Substitutions in a nanobody against a Desulfofustis DUF4911 protein

The starting design is a 126-residue nanobody that sits against a mostly helical surface of a DUF4911 domain-containing protein from Desulfofustis, using its CDR2 and CDR3 loops. Every structure and binding outcome described here is a prediction from computed models of the pair, not a measurement.

Target sequence: MTVFQEKRLTETFFRIEPRQFHLVKFILEGYDNLAVLSSLSSTSGLIRLRCAEESLPDLIGLLTALAPTIKRNRLV

Starting nanobody: QVQLVESGGGLVQPGGSLRLSCAASGSIFSSNLMGWYRQAPGKQRELVAHILPRGSTYYADSVKGRFTISRDNAKNTVYLQMNSLKPEDTAVYYCNERALGGGYYFNPGAGGYDSWGQGTQVTVSS

Modelled complex:
Amino acid sequence: MTVFQEKRLTETFFRIEPRQFHLVKFILEGYDNLAVLSSLSSTSGLIRLRCAEESLPDLIGLLTALAPTIKRNRLV
Amino acid sequence: QVQLVESGGGLVQPGGSLRLSCAASGSIFSSNLMGWYRQAPGKQRELVAHILPRGSTYYADSVKGRFTISRDNAKNTVYLQMNSLKPEDTAVYYCNERALGGGYYFNPGAGGYDSWGQGTQVTVSS
Repeated sequence: MTVFQEKRLTETFFRIEPRQFHLVKFILEGYDNLAVLSSLSSTSGLIRLRCAEESLPDLIGLLTALAPTIKRNRLV
Repeated sequence: QVQLVESGGGLVQPGGSLRLSCAASGSIFSSNLMGWYRQAPGKQRELVAHILPRGSTYYADSVKGRFTISRDNAKNTVYLQMNSLKPEDTAVYYCNERALGGGYYFNPGAGGYDSWGQGTQVTVSS
């Protein structure tokens, strides 16, 4: 392989209603190579999203379209 | 306002291929979620494929591996390449454009945040 692309992964954290986790995971991970979603707390609804840095605008746009069911939260 | 025009539908034999095109005008196409939906007689409209502004794709299970969605942001056009067509794929295919950030992912027509084409008929029969 003569061309390398260094991909920077980024992590973004959100708080969603806990019962919406599987639906959000299904939608987000249904998009090929967009993001990987993990639950950090099943009781609080805190989730972590990992994606390539260049995909972040698409991820945020998609999360905004889902906004009635999620709340964005960044951990310090 | 956004106008979407589909083309490329037609009659094809099982196992055949078609390529649908959807040309968009009056929109910020490169910032929008583009999609293909279909509706067979007597059935509800169903999602076929989505493509995000930067190219990530989503496919319904029934078409995965056979259909490929793509977009050309310079031409404001989205495509659906349909291979290995089956009689079950017979439907009117609709192009949809949706601004991300509208807050209504599951109800694309409910909040007025999306646009639909008039549809193009695809018929798969021997």

Numbering runs sequentially along each chain, without an antibody scheme. In CDR2, His50, Leu52 and Tyr58 surround target Tyr31, Ser56 and Thr57 hydrogen-bond to the backbone of target Asp32, and Arg54 lies along target Pro57 and Asp58. In CDR3, Tyr105 and Phe106 cover a hydrophobic patch formed by target Leu23, Ile27, Leu62, Ala65 and Leu66. Each variant is built from, and compared with, the best design so far, called the parent.

For Ser56→Ala with Tyr58→Ala in CDR2, the model expects binding to rise. Position 56 gives up its hydrogen bond to target Asp32, and position 58 leaves target Gly30 while still touching Tyr31. In exchange, the backbones of Gly55 and Ala56 bond to target Asp58, suggesting that smaller side chains let the loop settle around that acid. This variant becomes the parent.

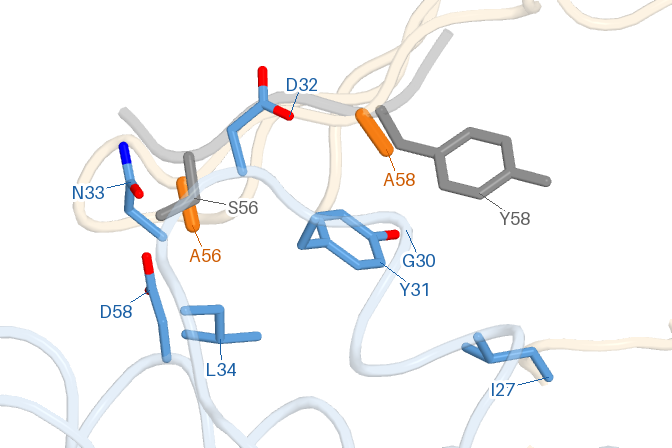
Ser56→Ala and Tyr58→Ala near target Tyr31, Asp32 and Asp58, with old side chains in gray, new ones in orange and target residues in blue. Here and below, any dashes link polar atoms that lie close in one sampled model; some don't hold up in repeat predictions, and the text doesn't count them.

Binding-wise, the variant combining Gly55→Ala and Tyr105→Asn is predicted to be severely impaired. The model cannot place it reliably. Asparagine is too small and polar to cover the hydrophobic patch as Tyr105 does, and alanine may strain the turn where Gly55 bonds to target Asp58. Either could be responsible.

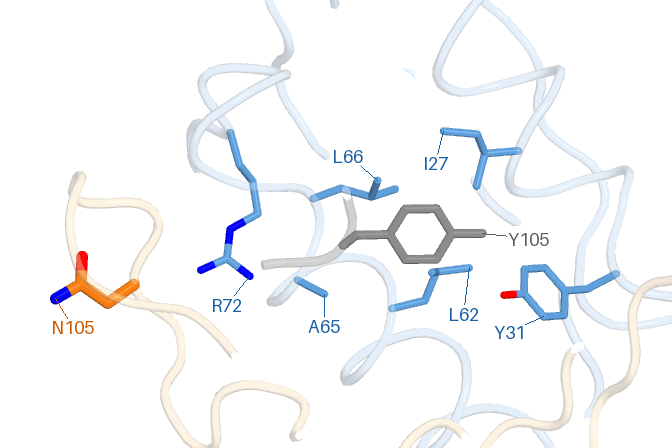
Tyr105→Asn, laid onto the parent's pose, among target Ile27, Tyr31, Leu62, Ala65 and Leu66.

After Ala58→His, the binder is predicted to hold the target more loosely than the parent does. Histidine keeps the contact with target Tyr31 and adds a hydrogen bond to the backbone of target Gly30, but Gly55 and Ala56 lose their bonds to target Asp58. A ring here seems to disturb the rest of the loop.

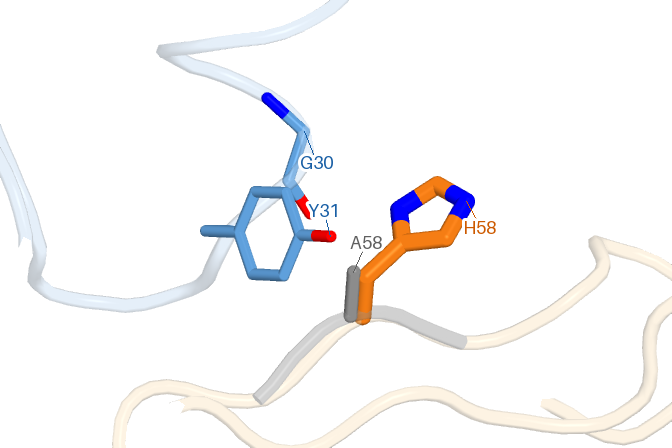
Ala58→His beside target Gly30 and Tyr31.

For Leu52→Thr, the model expects binding to fall sharply. No dependable arrangement of the complex emerges. In the parent, this CDR2 leucine nestles among target Tyr31, Asp58 and Leu62, and the shorter, more polar threonine probably cannot fill that space.

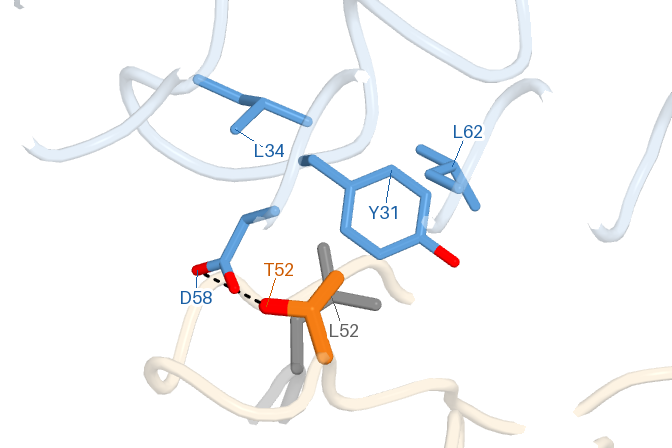
Leu52→Thr among target Tyr31, Leu34, Asp58 and Leu62.

The variant carrying Pro53→Asn and Thr57→Asn is predicted to bind far less well. Its position on the target is uncertain. Pro53 only grazes target Asp58 and Thr57 bonds to target Asp32 through its backbone, so lost side-chain contacts explain little. Removing proline's rigidity may change the shape of CDR2.

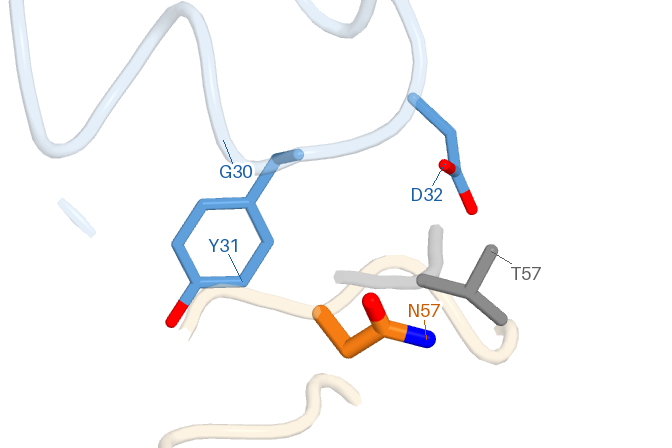
Thr57→Asn near target Gly30, Tyr31 and Asp32.

After Leu100→Thr and Tyr104→Ile in CDR3, the predicted grip is much looser than the parent's. Again the model finds no convincing placement. Leu100 rests against target Gly61 and Ala65, small helix residues that leave room for a larger hydrophobic partner, while Tyr104 makes only slight contact here. Losing that leucine may matter, but both new residues also branch close to the backbone and could reshape the loop.

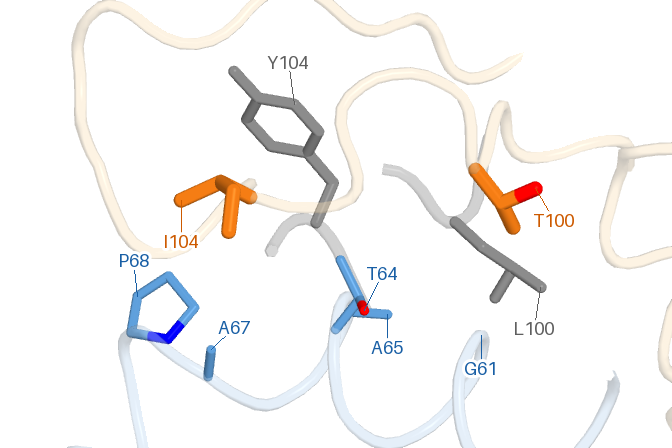
Leu100→Thr and Tyr104→Ile, laid onto the parent's pose, near target Gly61, Ala65 and Pro68.

For Ala58→Tyr with Tyr105→Asp, the model expects a steep fall in binding. Tyr58 reaches target Gly30 again, but Asp105 makes no lasting contact, giving up both the hydrophobic patch and the hydrogen bond to target Tyr31. Phe106 also slips off target Leu23. A charged side chain is probably a poor match for so nonpolar a surface.

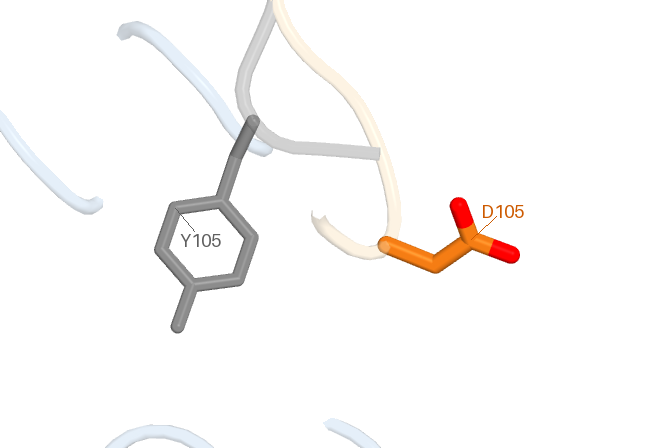
Tyr105→Asp, with the parent binder laid onto the variant's pose.

Binding-wise, the variant with Ala58→Tyr alone is predicted to be impaired. The ring covers target Gly30 and Tyr31, and Leu52 and Arg54 pick up contacts, yet Gly55 and Ala56 lose their bonds to target Asp58, just as with histidine. This supports a real contribution from Ala58 in the parent. The drop is milder than in the preceding pair, which implicates Asp105 in the extra loss there.

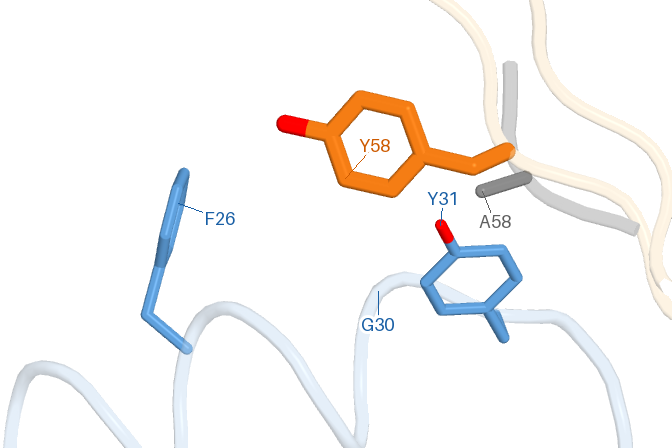
Ala58→Tyr beside target Phe26, Gly30 and Tyr31.

After Pro53→Asn and Arg54→Phe, the binder is expected to hold on far more weakly than the parent. It has no well-defined position on the target. Phenylalanine removes a flexible, positively charged side chain from beside target Pro57 and the acidic Asp58. Since the neighboring proline goes too, the cause remains open.

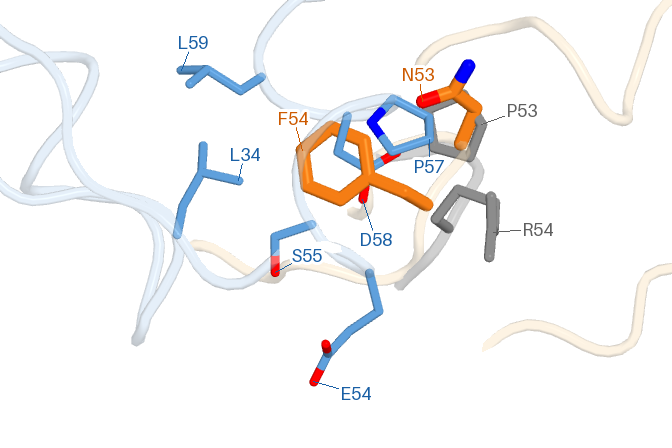
Arg54→Phe and Pro53→Asn, laid onto the parent's pose, near target Glu54, Pro57 and Asp58.

For Thr57→Ile in CDR2 with Gly101→Met in CDR3, the model expects binding to rise. Ile57 keeps the same backbone bond to target Asp32. Gly101 just brushes target Thr64, and Met101 finds no consistent partner. The contacts do not explain the gain, and neither substitution can be credited alone. Both pass into the new parent.

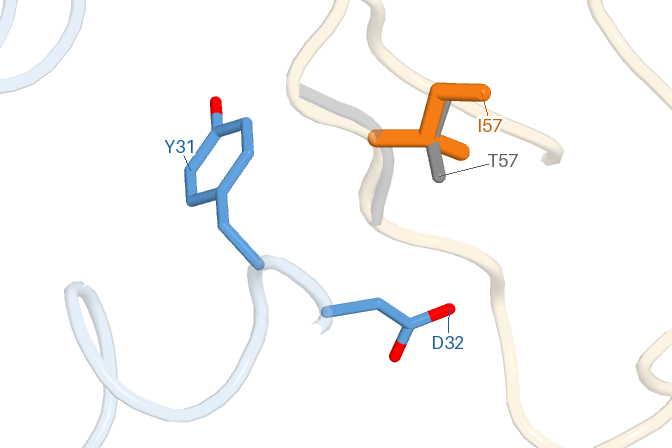
Thr57→Ile beside target Tyr31 and Asp32.

The Tyr104→Asp variant is predicted to bind better. Tyr104, whose backbone bonds to target Ala65 in this parent, gives way to a short side chain resting against target Pro68, and Met101 now meets target Thr64. No salt bridge appears, so the benefit may come from CDR3 fitting the helix differently. Asp104 is carried forward.

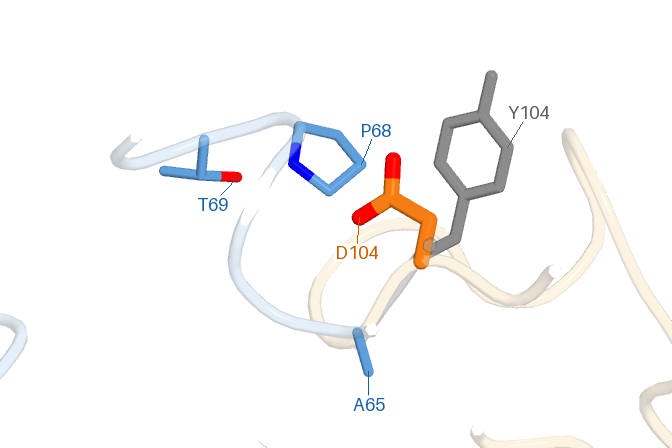
Tyr104→Asp near target Ala65, Pro68 and Thr69.

After Leu52→Asn and Ala58→Val, the modeled hold is much weaker than the parent's. The complex cannot be modeled with confidence. Asparagine brings a polar amide to the space between target Tyr31 and Leu62, and valine adds bulk beside target Tyr31. The result with threonine makes position 52 a suspect, though valine may contribute.

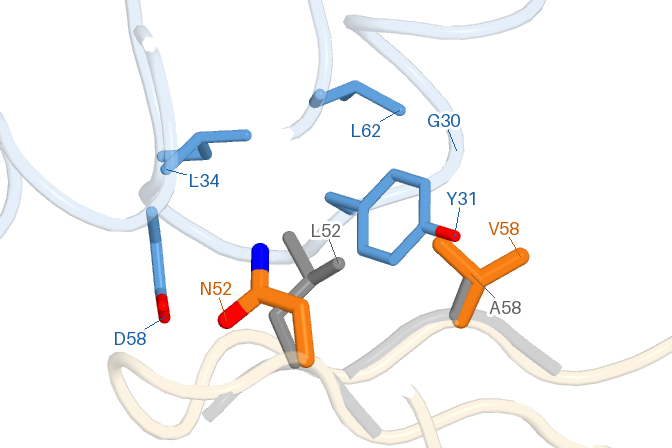
Leu52→Asn and Ala58→Val, laid onto the parent's pose, around target Gly30, Tyr31, Asp58 and Leu62.

For Arg54→Ser, the model expects binding to drop considerably. Serine keeps the backbone bond to target Asp58 and adds one from its hydroxyl, but it no longer lies along target Pro57, and Gly55 and Ala56 lose their bonds to that same aspartate. Arginine's length, and perhaps its charge, appears to seat the turn in a way that a new hydrogen bond cannot replace.

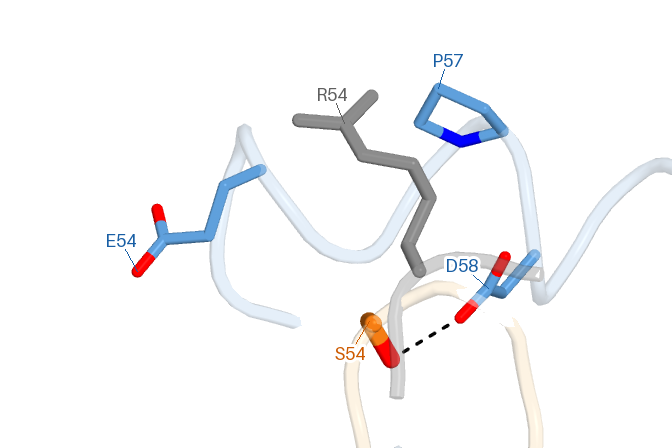
Arg54→Ser near target Glu54, Pro57 and Asp58.

Binding-wise, the variant pairing Ala56→Gly with Asp104→Gly is predicted to be badly impaired. Gly56 loses alanine's hydrogen bond to target Asp58 and only skims the surface. Gly104 trades the contact with target Pro68 for a backbone bond to target Ala65, while Leu52 leaves target Leu62 and Met101 leaves target Thr64. Added flexibility in either loop could be the cause.

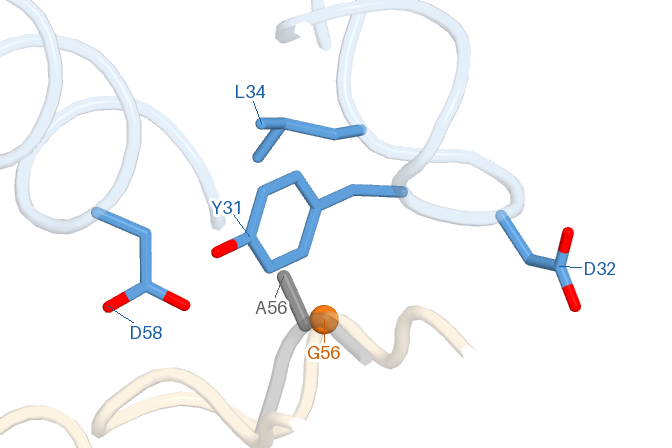
Ala56→Gly near target Tyr31, Asp32, Leu34 and Asp58.

After Leu52→Phe and Asp104→Thr, the binder is predicted to attach far more loosely than the parent. The model settles on no clear placement. Phenylalanine is hydrophobic but may be too bulky for the space leucine fills beside target Tyr31 and Leu62. The simultaneous change next to target Pro68 prevents a firm assignment.

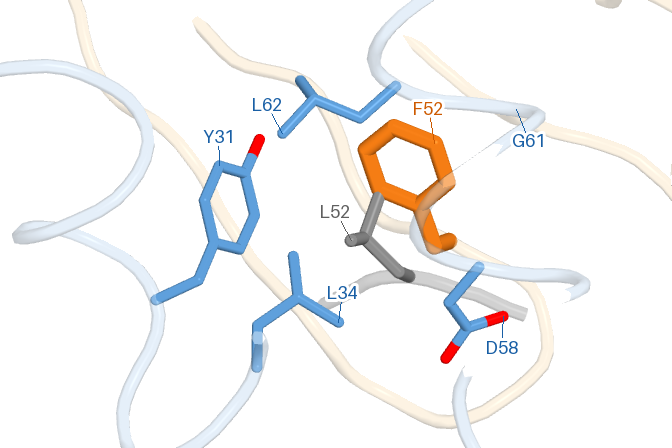
Leu52→Phe among target Tyr31, Asp58, Gly61 and Leu62.

For Leu33→Gly in CDR1, the model expects a large fall in binding. Leucine's own contact with target Tyr31 is marginal, and glycine has no consistent one. The larger changes are in CDR3, where Leu100, Met101 and Asp104 come away from target Gly61, Thr64 and Pro68. This suggests that Leu33 helps position that loop.

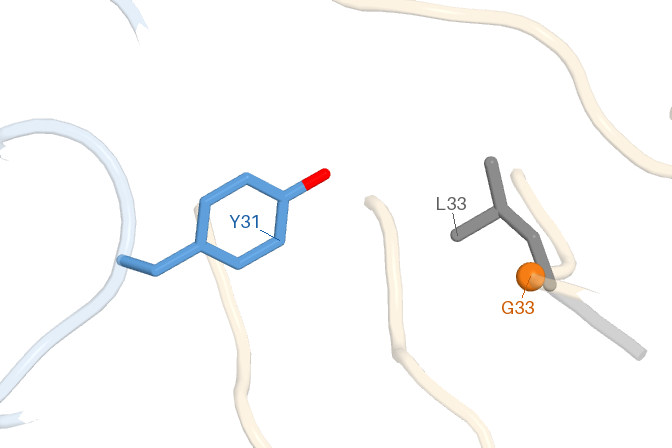
Leu33→Gly near target Tyr31.

With Ile57→Ala and Ala58→Ser, predicted binding is essentially unchanged. Ala57 preserves the backbone bond to target Asp32. Ser58 stays against target Tyr31 and bonds to target Gly30, as histidine does, but here the turn keeps its hydrogen bonds to target Asp58. A small side chain seems to be tolerated at position 58. With no clear gain, the parent stays.

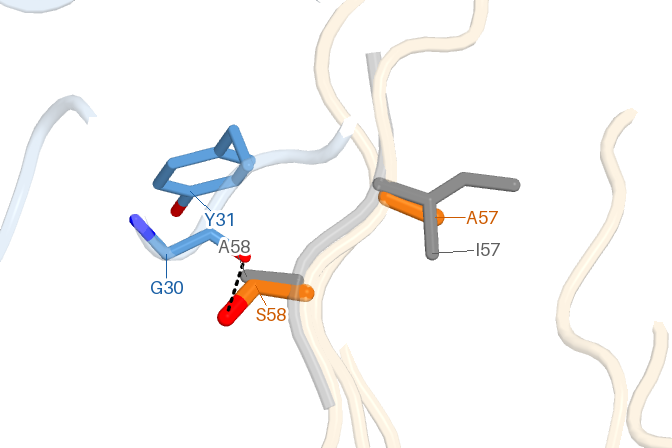
Ile57→Ala and Ala58→Ser beside target Gly30 and Tyr31.

After Leu33→His, the binder is expected to grip much more loosely than the parent. Histidine makes only faint contact with target Ala65. As with glycine, Met101 and Asp104 leave the target helix, and here Tyr105 also loses its backbone bond to target Ala65, though it settles against target Tyr31. Supporting CDR3 apparently takes leucine's shape or hydrophobicity as well as bulk.

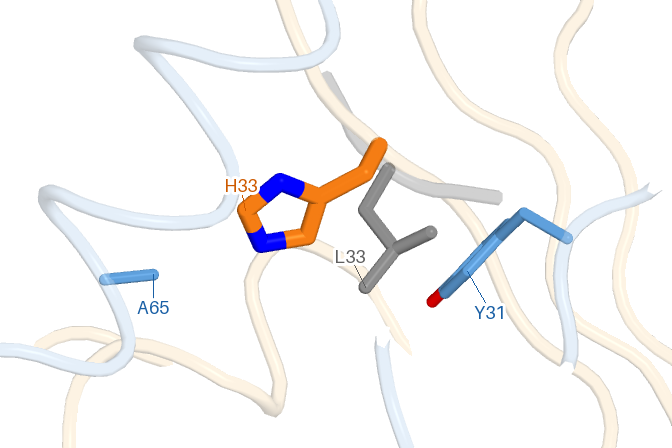
Leu33→His near target Tyr31 and Ala65.

For Pro53→Glu with Ile57→Leu, the model expects binding to fall steeply. Leu57 retains the backbone bond to target Asp32 and the Glu53 backbone gains one to target Asp58, but Leu52 loses target Leu62. Every variant lacking Pro53 fares badly, consistent with a role in shaping the turn, although none changes it alone.

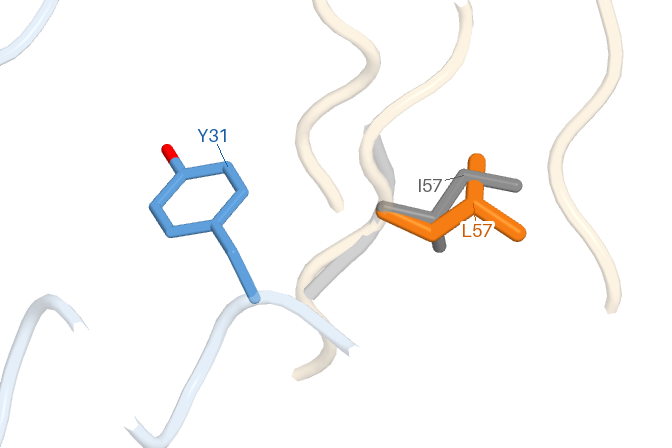
Ile57→Leu beside target Tyr31.

The best design overall is the parent established by Tyr104→Asp, which also carries Ser56→Ala, Thr57→Ile, Tyr58→Ala and Gly101→Met. It is predicted to bind far better than the starting design, with moderate confidence in the modeled interface.

Final nanobody: QVQLVESGGGLVQPGGSLRLSCAASGSIFSSNLMGWYRQAPGKQRELVAHILPRGAIAYADSVKGRFTISRDNAKNTVYLQMNSLKPEDTAVYYCNERALMGGDYFNPGAGGYDSWGQGTQVTVSS

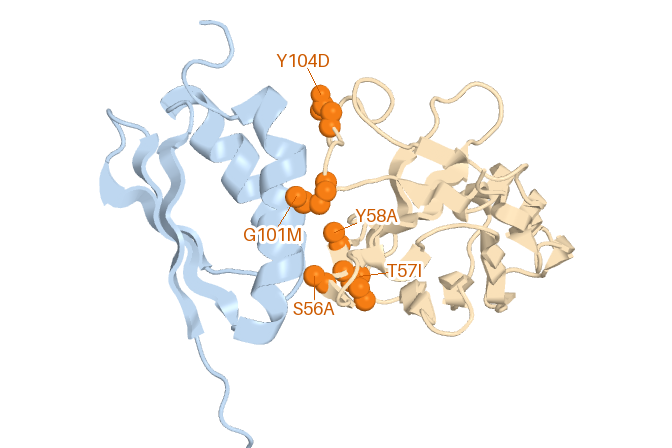
The final complex, with the target in pale blue, the binder in pale orange and side chains that differ from the start as orange spheres.

Against this target, the predictions favor a compact CDR2 turn that offers backbone hydrogen bonds to target Asp58. Leucine at binder position 52 fits between target Tyr31 and Leu62, and the long arginine at 54 lies along target Pro57. Pro53, Gly55 and Ala56 are best retained, although they are only ever changed alongside other residues. Position 57 binds target Asp32 through its backbone, while 58 favors a small side chain beside target Tyr31, which His50 also engages throughout the start and final designs.

In CDR3, the predictions favor large aromatic residues, Tyr105 and Phe106, over the hydrophobic patch around target Ile27 and Leu66, with Tyr105 also bonding to target Tyr31. Leu100, Met101 and the short Asp104 line the target helix from Gly61 to Pro68, apparently supported by Leu33 in CDR1. The models argue against small polar or charged residues at 52 and 105, rings at 58, shortening Arg54, and replacing Leu33 merely because it makes so little contact with the target.